Scientist: The target is small ubiquitin-related modifier 2-A-like isoform X1 from the aphid Myzus persicae, or possibly one domain of it, and the binder is a nanobody.

Target sequence: MDVRVAPEPGSPITLTVMGPGEYCTQFRMKNTCQFKKLMIAYSNVTRLILESLRFQFEGDIINETDTPYSKNLSDGDMIKVFQPMD

Starting nanobody: DVQLVESGGGLVQPGGSLRLSCAASESKDTFLMRAWYRQGPGEQRELVAVILLNGKTYYADSVKGRFTISRDNAKNMVYLLMSNLRPEDTAVYYCNRDVFAPWGQGTQVTVSS

Backbone model:
Amino acid sequence: MDVRVAPEPGSPITLTVMGPGEYCTQFRMKNTCQFKKLMIAYSNVTRLILESLRFQFEGDIINETDTPYSKNLSDGDMIKVFQPMD
Amino acid sequence: DVQLVESGGGLVQPGGSLRLSCAASESKDTFLMRAWYRQGPGEQRELVAVILLNGKTYYADSVKGRFTISRDNAKNMVYLLMSNLRPEDTAVYYCNRDVFAPWGQGTQVTVSS
């Protein structure tokens, strides 16, 4: 029987980011870190304008103040990045 | 810090099969996401298949039902099994864990009569 406790806040998590054009990259962060940091890092690495990007997990919008912990993401999960139409 | 080496390419007839291998030299990151990309003559590099840390897989529409990505954790290997190959699958195939990491030499797959 599984008696393990829930994942601790602050635990490391590795996330896959599939961007426009379907190129994949990976980011590691603490699960209590706000996605704003990941979003800024992704914008810097890709040189895409941050405000032009929408981040989604399984169809749900990820807000910059959300965390992997608050959105119940698991290690290895994929975030998709879109550039919405005008 | 993880070096990935592609192998298993070759010349094959249409309808044939090949299995490509993606070997990691050695690393604590051996279970991270791996992706296969390919670049045909005069074309941009395109995603073929992805296997995530949690085992979920994703495929480009052009290869769904014909290609299978898998991993062998004991051997620290990721594979791409290509079946029912077509001439348009001719390309250099690359394995990568992050598009911004250095690309390897790739392995050439040629599908020709």

Where does it sit?

Colleague: Against the target strands carrying T16 and E22 to R28, and nearby V45, T46 and D75 to M78. Numbering is sequential along each chain, with no antibody scheme. All structures and outcomes here are computed predictions, and no binding has been measured.

Scientist: The first step is V99->N, in the binder's CDR3. What happens?

Colleague: It ranks lower than the start. V99 packs against target Y23 and forms a backbone-to-backbone hydrogen bond with C24, whereas asparagine yields no reliable pose. A nonpolar side chain that favors extended backbone probably suits this spot better.

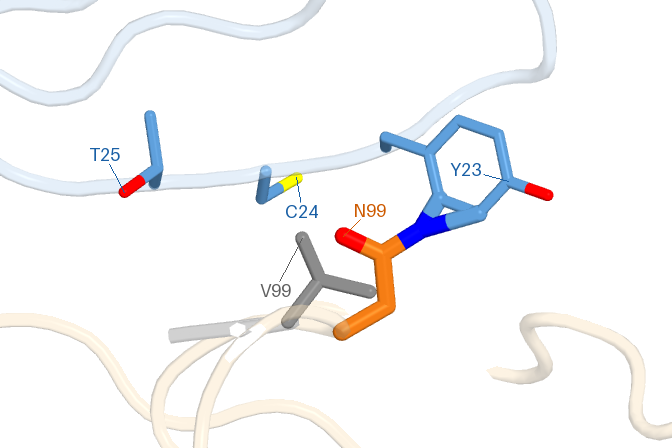
V99->N beside target Y23, C24 and T25, with the old side chain gray, the new one orange and target residues blue. Throughout, dashed lines are the polar contacts of just the one model drawn; the discussion ignores those that don't recur across predictions.

Scientist: And R97->I, in the same loop?

Colleague: The ranking is essentially unchanged, so the start remains the current lead. Both residues hydrogen-bond to target Q26 through their backbone, which may explain why the charge is dispensable.

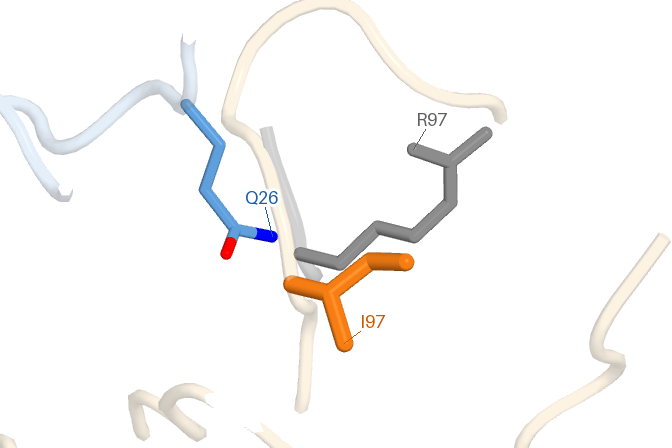
R97->I near target Q26.

Scientist: What about T30->S in CDR1?

Colleague: The predicted effect is neutral, and threonine stays. Neither residue touches the target consistently, although binder L53 loses its packing against target D75.

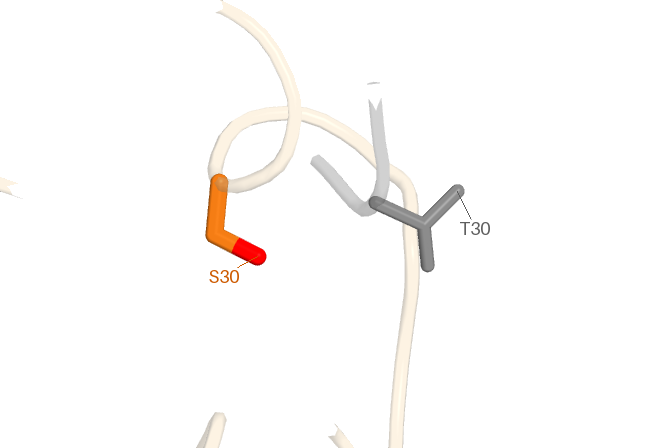
T30->S, with the old binder laid onto the new pose and no target residue close enough to draw.

Scientist: How does N54->D in CDR2 fare?

Colleague: The calculation disfavors it. N54 hydrogen-bonds to target D77, and with aspartate the complex cannot be placed with confidence. The likely problem is trading a hydrogen-bond donor for a negative charge near the target's acidic D75 and D77.

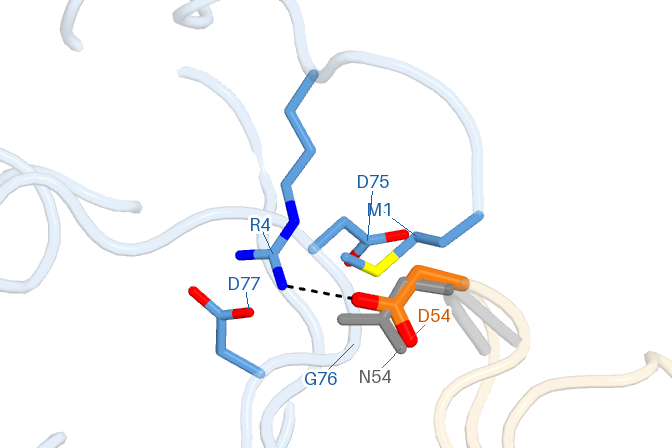
N54->D with target D75, G76 and D77.

Scientist: What does M33->P do in CDR1?

Colleague: Predicted binding is weaker. M33 lies against target T16, C24 and Q26, and its backbone hydrogen-bonds to Q26. Proline gives no dependable pose, perhaps because it restricts the backbone and lacks an amide hydrogen.

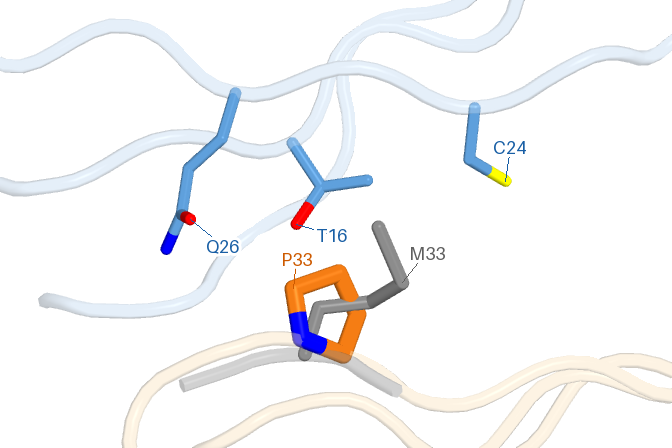
M33->P with target T16, C24 and Q26.

Scientist: And its neighbor, R34->I?

Colleague: That ranks higher and becomes the current lead. Neither side chain holds a steady contact with the target at this stage, so contacts don't explain the gain.

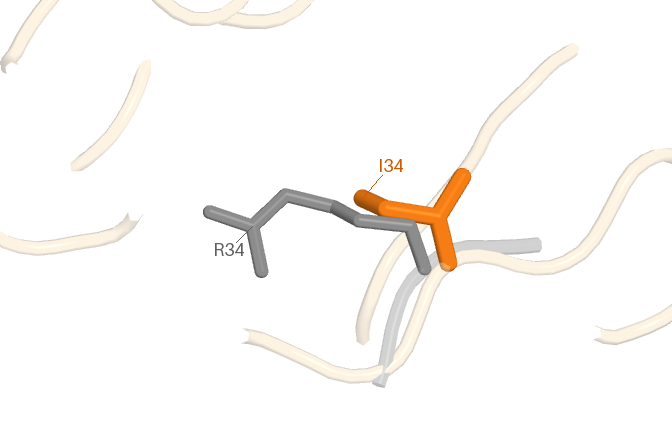
R34->I, with no target residue near enough to show.

Scientist: What comes of L53->K in CDR2?

Colleague: Predicted binding is stronger, and the replacement is kept. Leucine rests against target D75 and G76. Lysine still packs on D75 and adds a salt bridge to it, so complementing this acidic loop plausibly accounts for the gain.

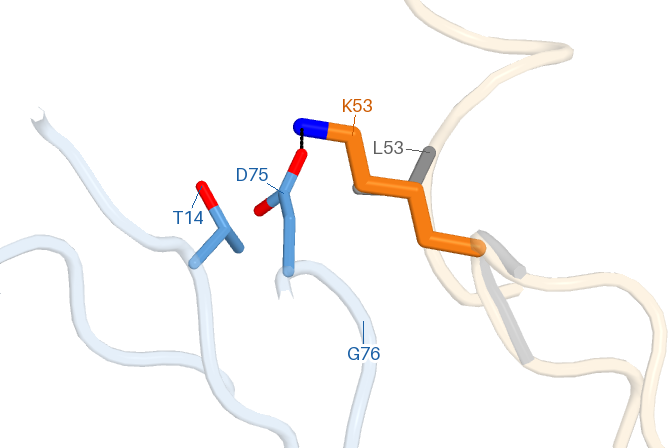
L53->K with target T14, D75 and G76.

Scientist: The next step combines L52->I, K56->L and Y58->H in CDR2 with D98->P in CDR3. The result?

Colleague: It ranks far below the current lead. Beforehand, L52 packs on target T16 and M78, Y58 also meets M78, K56 grazes E58, and D98 packs on and hydrogen-bonds to T25. Afterward there is no trustworthy pose, and the blame can't be assigned to any one replacement.

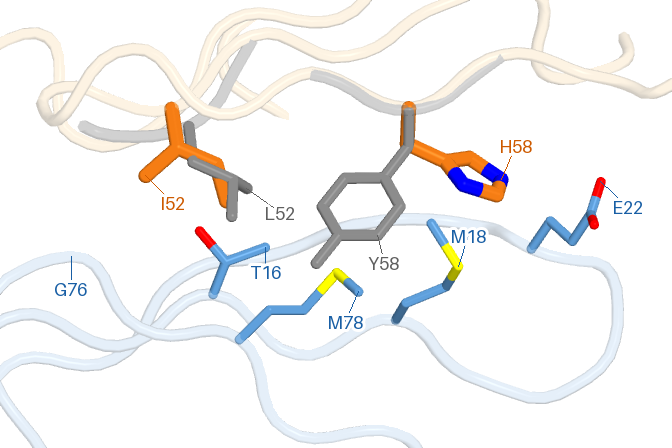
L52->I and Y58->H laid onto the earlier pose, with target T16, M18, E22, G76 and M78.

Scientist: What about L32->V in CDR1, V50->L in CDR2, and R97->M and F100->Y in CDR3, all together?

Colleague: The calculation favors the set, and all four enter the current lead. V32 packs on target T14 and G76, where leucine only brushed T14 and Q26. L50 extends its light contact with M18 and C24 to M78. M97 only skims Q26, without arginine's backbone hydrogen bond, while Y100 keeps phenylalanine's packing on T25, V45 and T46.

Elsewhere, binder D98 gains a hydrogen bond to Q26's backbone, while the binder-to-target contacts from M33 to Q26, L52 to T16 and N54 to D77 drop out. No single replacement can take the credit.

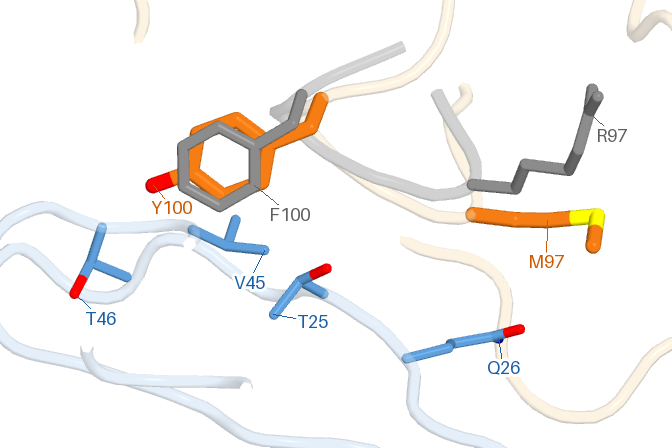
F100->Y and R97->M with target T25, Q26, V45 and T46.

Scientist: How about L52->Q alone?

Colleague: The predicted effect is negative. Glutamine keeps leucine's contact with target M78 and even adds a hydrogen bond to the backbone of G76. That bond may not repay the cost of burying a polar amide against methionine.

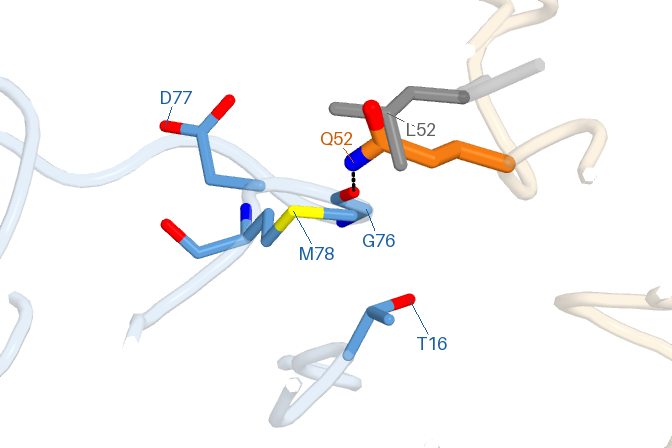
L52->Q with target T16, G76, D77 and M78.

Scientist: And Y100->R?

Colleague: It ranks about level, so tyrosine stays. Arginine packs on target T25 and V45 and hydrogen-bonds to Q26's backbone, but gives up T46. Binder K53 also loses its packing on D75, and D98 its hydrogen bond to T25. The gains and losses seem to cancel.

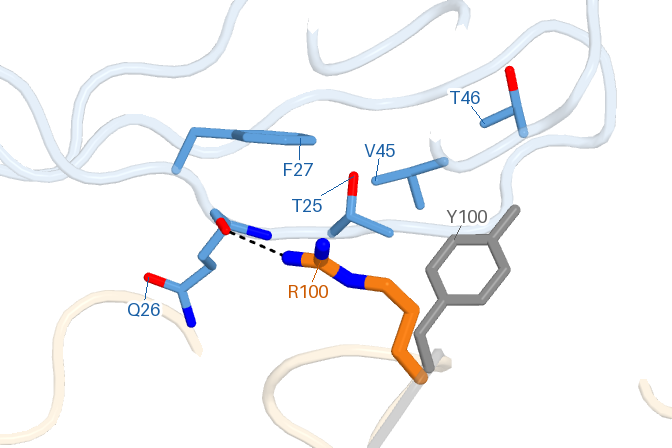
Y100->R with target T25, Q26, F27, V45 and T46.

Scientist: What does D98->L do?

Colleague: Predicted binding is much weaker. D98 sits against target T25, hydrogen-bonding to it and to the backbone of Q26, and leucine leaves no credible pose. Leucine has a similar size but no polar group, which suggests that this spot needs hydrogen bonding.

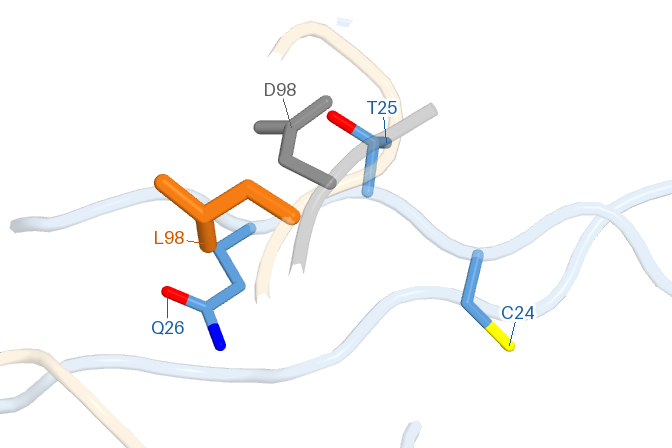
D98->L laid onto the earlier pose, with target C24, T25 and Q26.

Scientist: Back in CDR1, what about M33->I?

Colleague: The predicted effect is positive, making this the current lead. Methionine packs on target T16, while isoleucine makes no lasting contact, but its neighbors rearrange. Binder T30 gains a backbone hydrogen bond to T14, and F31 settles on T14 and Q26. Binder V32 leaves T14 and G76, and framework Y37 stops packing on Y23. The branched side chain may help indirectly, by reshaping CDR1.

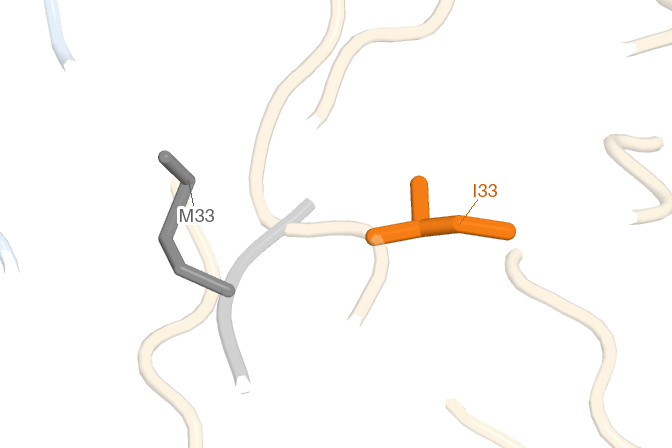
M33->I, with the old binder laid onto the new pose and no target residue within drawing range.

Scientist: And F31->Y in that loop?

Colleague: It ranks lower. Both rings pack on target T14, Q26, F27 and R28, so the contacts don't reveal why. The added hydroxyl may be awkward to accommodate.

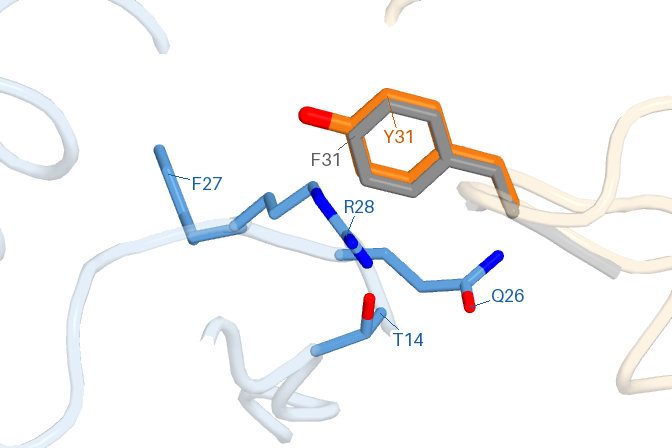
F31->Y with target T14, Q26, F27 and R28.

Scientist: How does V32->Y fare?

Colleague: The calculation strongly disfavors it. In the current lead, V32's backbone hydrogen-bonds to target Q26. Tyrosine instead packs on T14 and Q26, while binder T30 loses T14 and R28, and F31 loses T14. Binder I33 picks up T16 and Q26, and Y37 regains Y23, evidently without compensating. The bulky ring probably pushes CDR1 out of its favored arrangement.

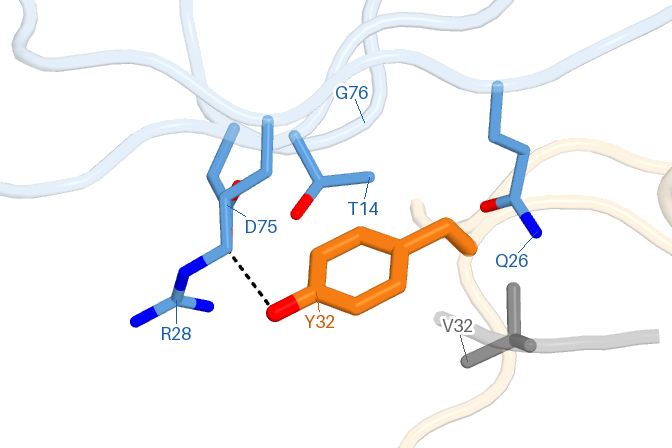
V32->Y, with the old binder laid onto the new pose, beside target T14, Q26, R28, D75 and G76.

Scientist: What about F31->L?

Colleague: That ranks far lower. Leucine keeps none of the ring's contacts steadily. Binder T30 lets go of target T14 and R28, and V32 loses its hydrogen bond to Q26, while I33 and Y37 gain the same contacts as in the previous step. Hydrophobicity alone seems insufficient, and the flat ring may anchor the loop.

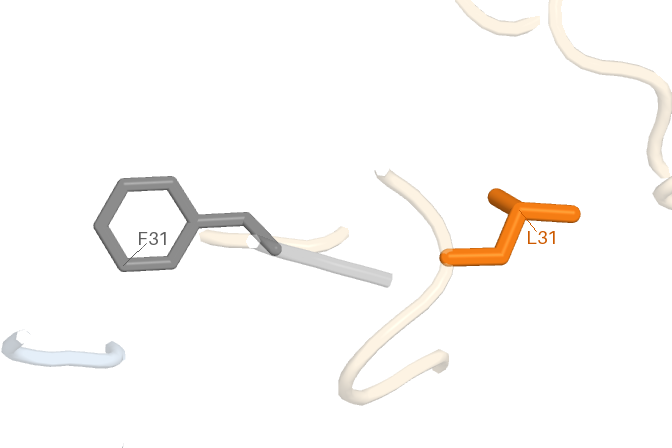
F31->L, with the old binder laid onto the new pose and no target residue close enough to appear.

Scientist: And F31->P?

Colleague: The predicted effect is strongly negative. Phenylalanine's packing across target T14 and Q26 to R28 gives way to an uncertain pose. Proline removes the aromatic surface and constrains the backbone, and either could matter.

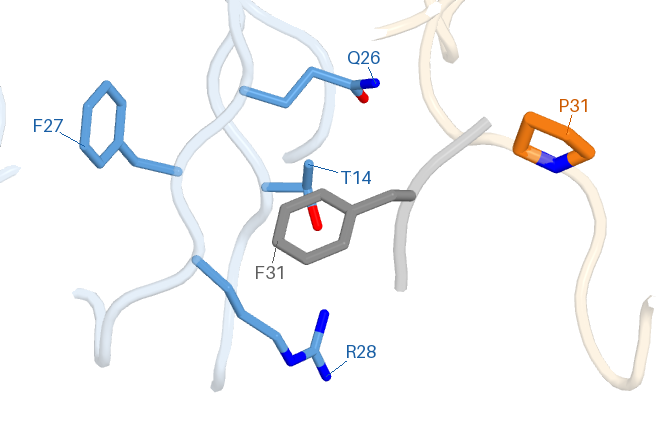
F31->P laid onto the earlier pose, with target T14, Q26, F27 and R28.

Scientist: What happens with M97->H in CDR3?

Colleague: Predicted binding is far weaker. M97 has a backbone hydrogen bond to target Q26 in the current lead, and histidine keeps it, though binder F31 loses its packing on R28. That hardly explains so large a drop. The ring may fit less well than the non-aromatic arginine, isoleucine and methionine.

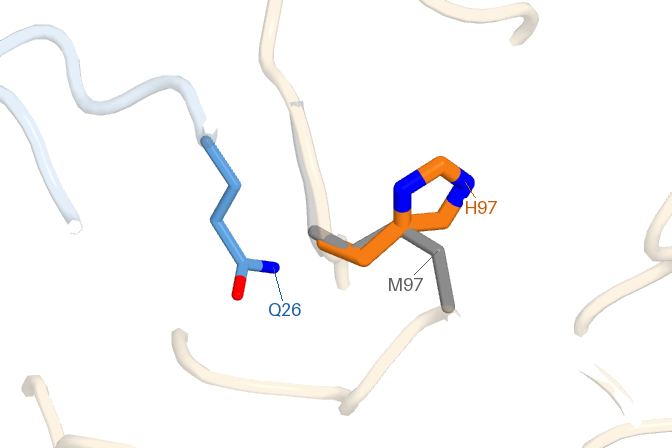
M97->H near target Q26.

Scientist: Which design comes out best overall?

Colleague: The one carrying L32->V, M33->I, R34->I, V50->L, L53->K, R97->M and F100->Y. It ranks far above the start, and its interface is predicted with confidence.

Final sequence: DVQLVESGGGLVQPGGSLRLSCAASESKDTFVIIAWYRQGPGEQRELVALILKNGKTYYADSVKGRFTISRDNAKNMVYLLMSNLRPEDTAVYYCNMDVYAPWGQGTQVTVSS

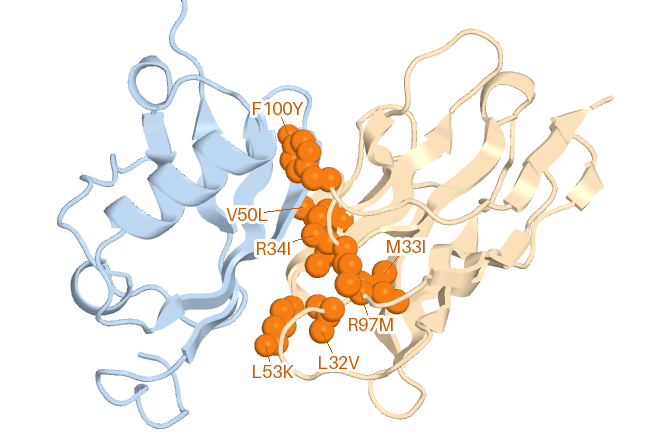
The whole final complex, with the target pale blue, the binder pale orange and side chains that differ from the start as orange spheres.

Scientist: So what does this target want from a binder?

Colleague: The predictions favor a close fit along the target strand from E22 to R28. In the binder's CDR3, that means nonpolar V99 against Y23 and C24, hydrogen-bonding D98 at T25, and the backbone of residue 97 meeting Q26. Position 100, over T25 and the V45 helix, tolerates an aromatic ring or arginine. Framework Y37 adds hydrogen bonds to the backbone of E22 and C24.

In CDR1, the calculation prefers phenylalanine at 31, spanning target T14 and Q26 to R28, followed by compact, branched residues at 32 to 34, with I34 ending up against Q26. In CDR2, it favors nonpolar L52 on T16 and M78, positive K53 at D75 despite the target's nearby R28, and neutral N54 at G76 and D77.

On the binder, the predictions argue against proline at 31 or 33, leucine or tyrosine at 31, a bulky ring at 32, histidine at 97, polar amides at 52 or 99, a negative charge at 54, and losing the polar side chain at 98.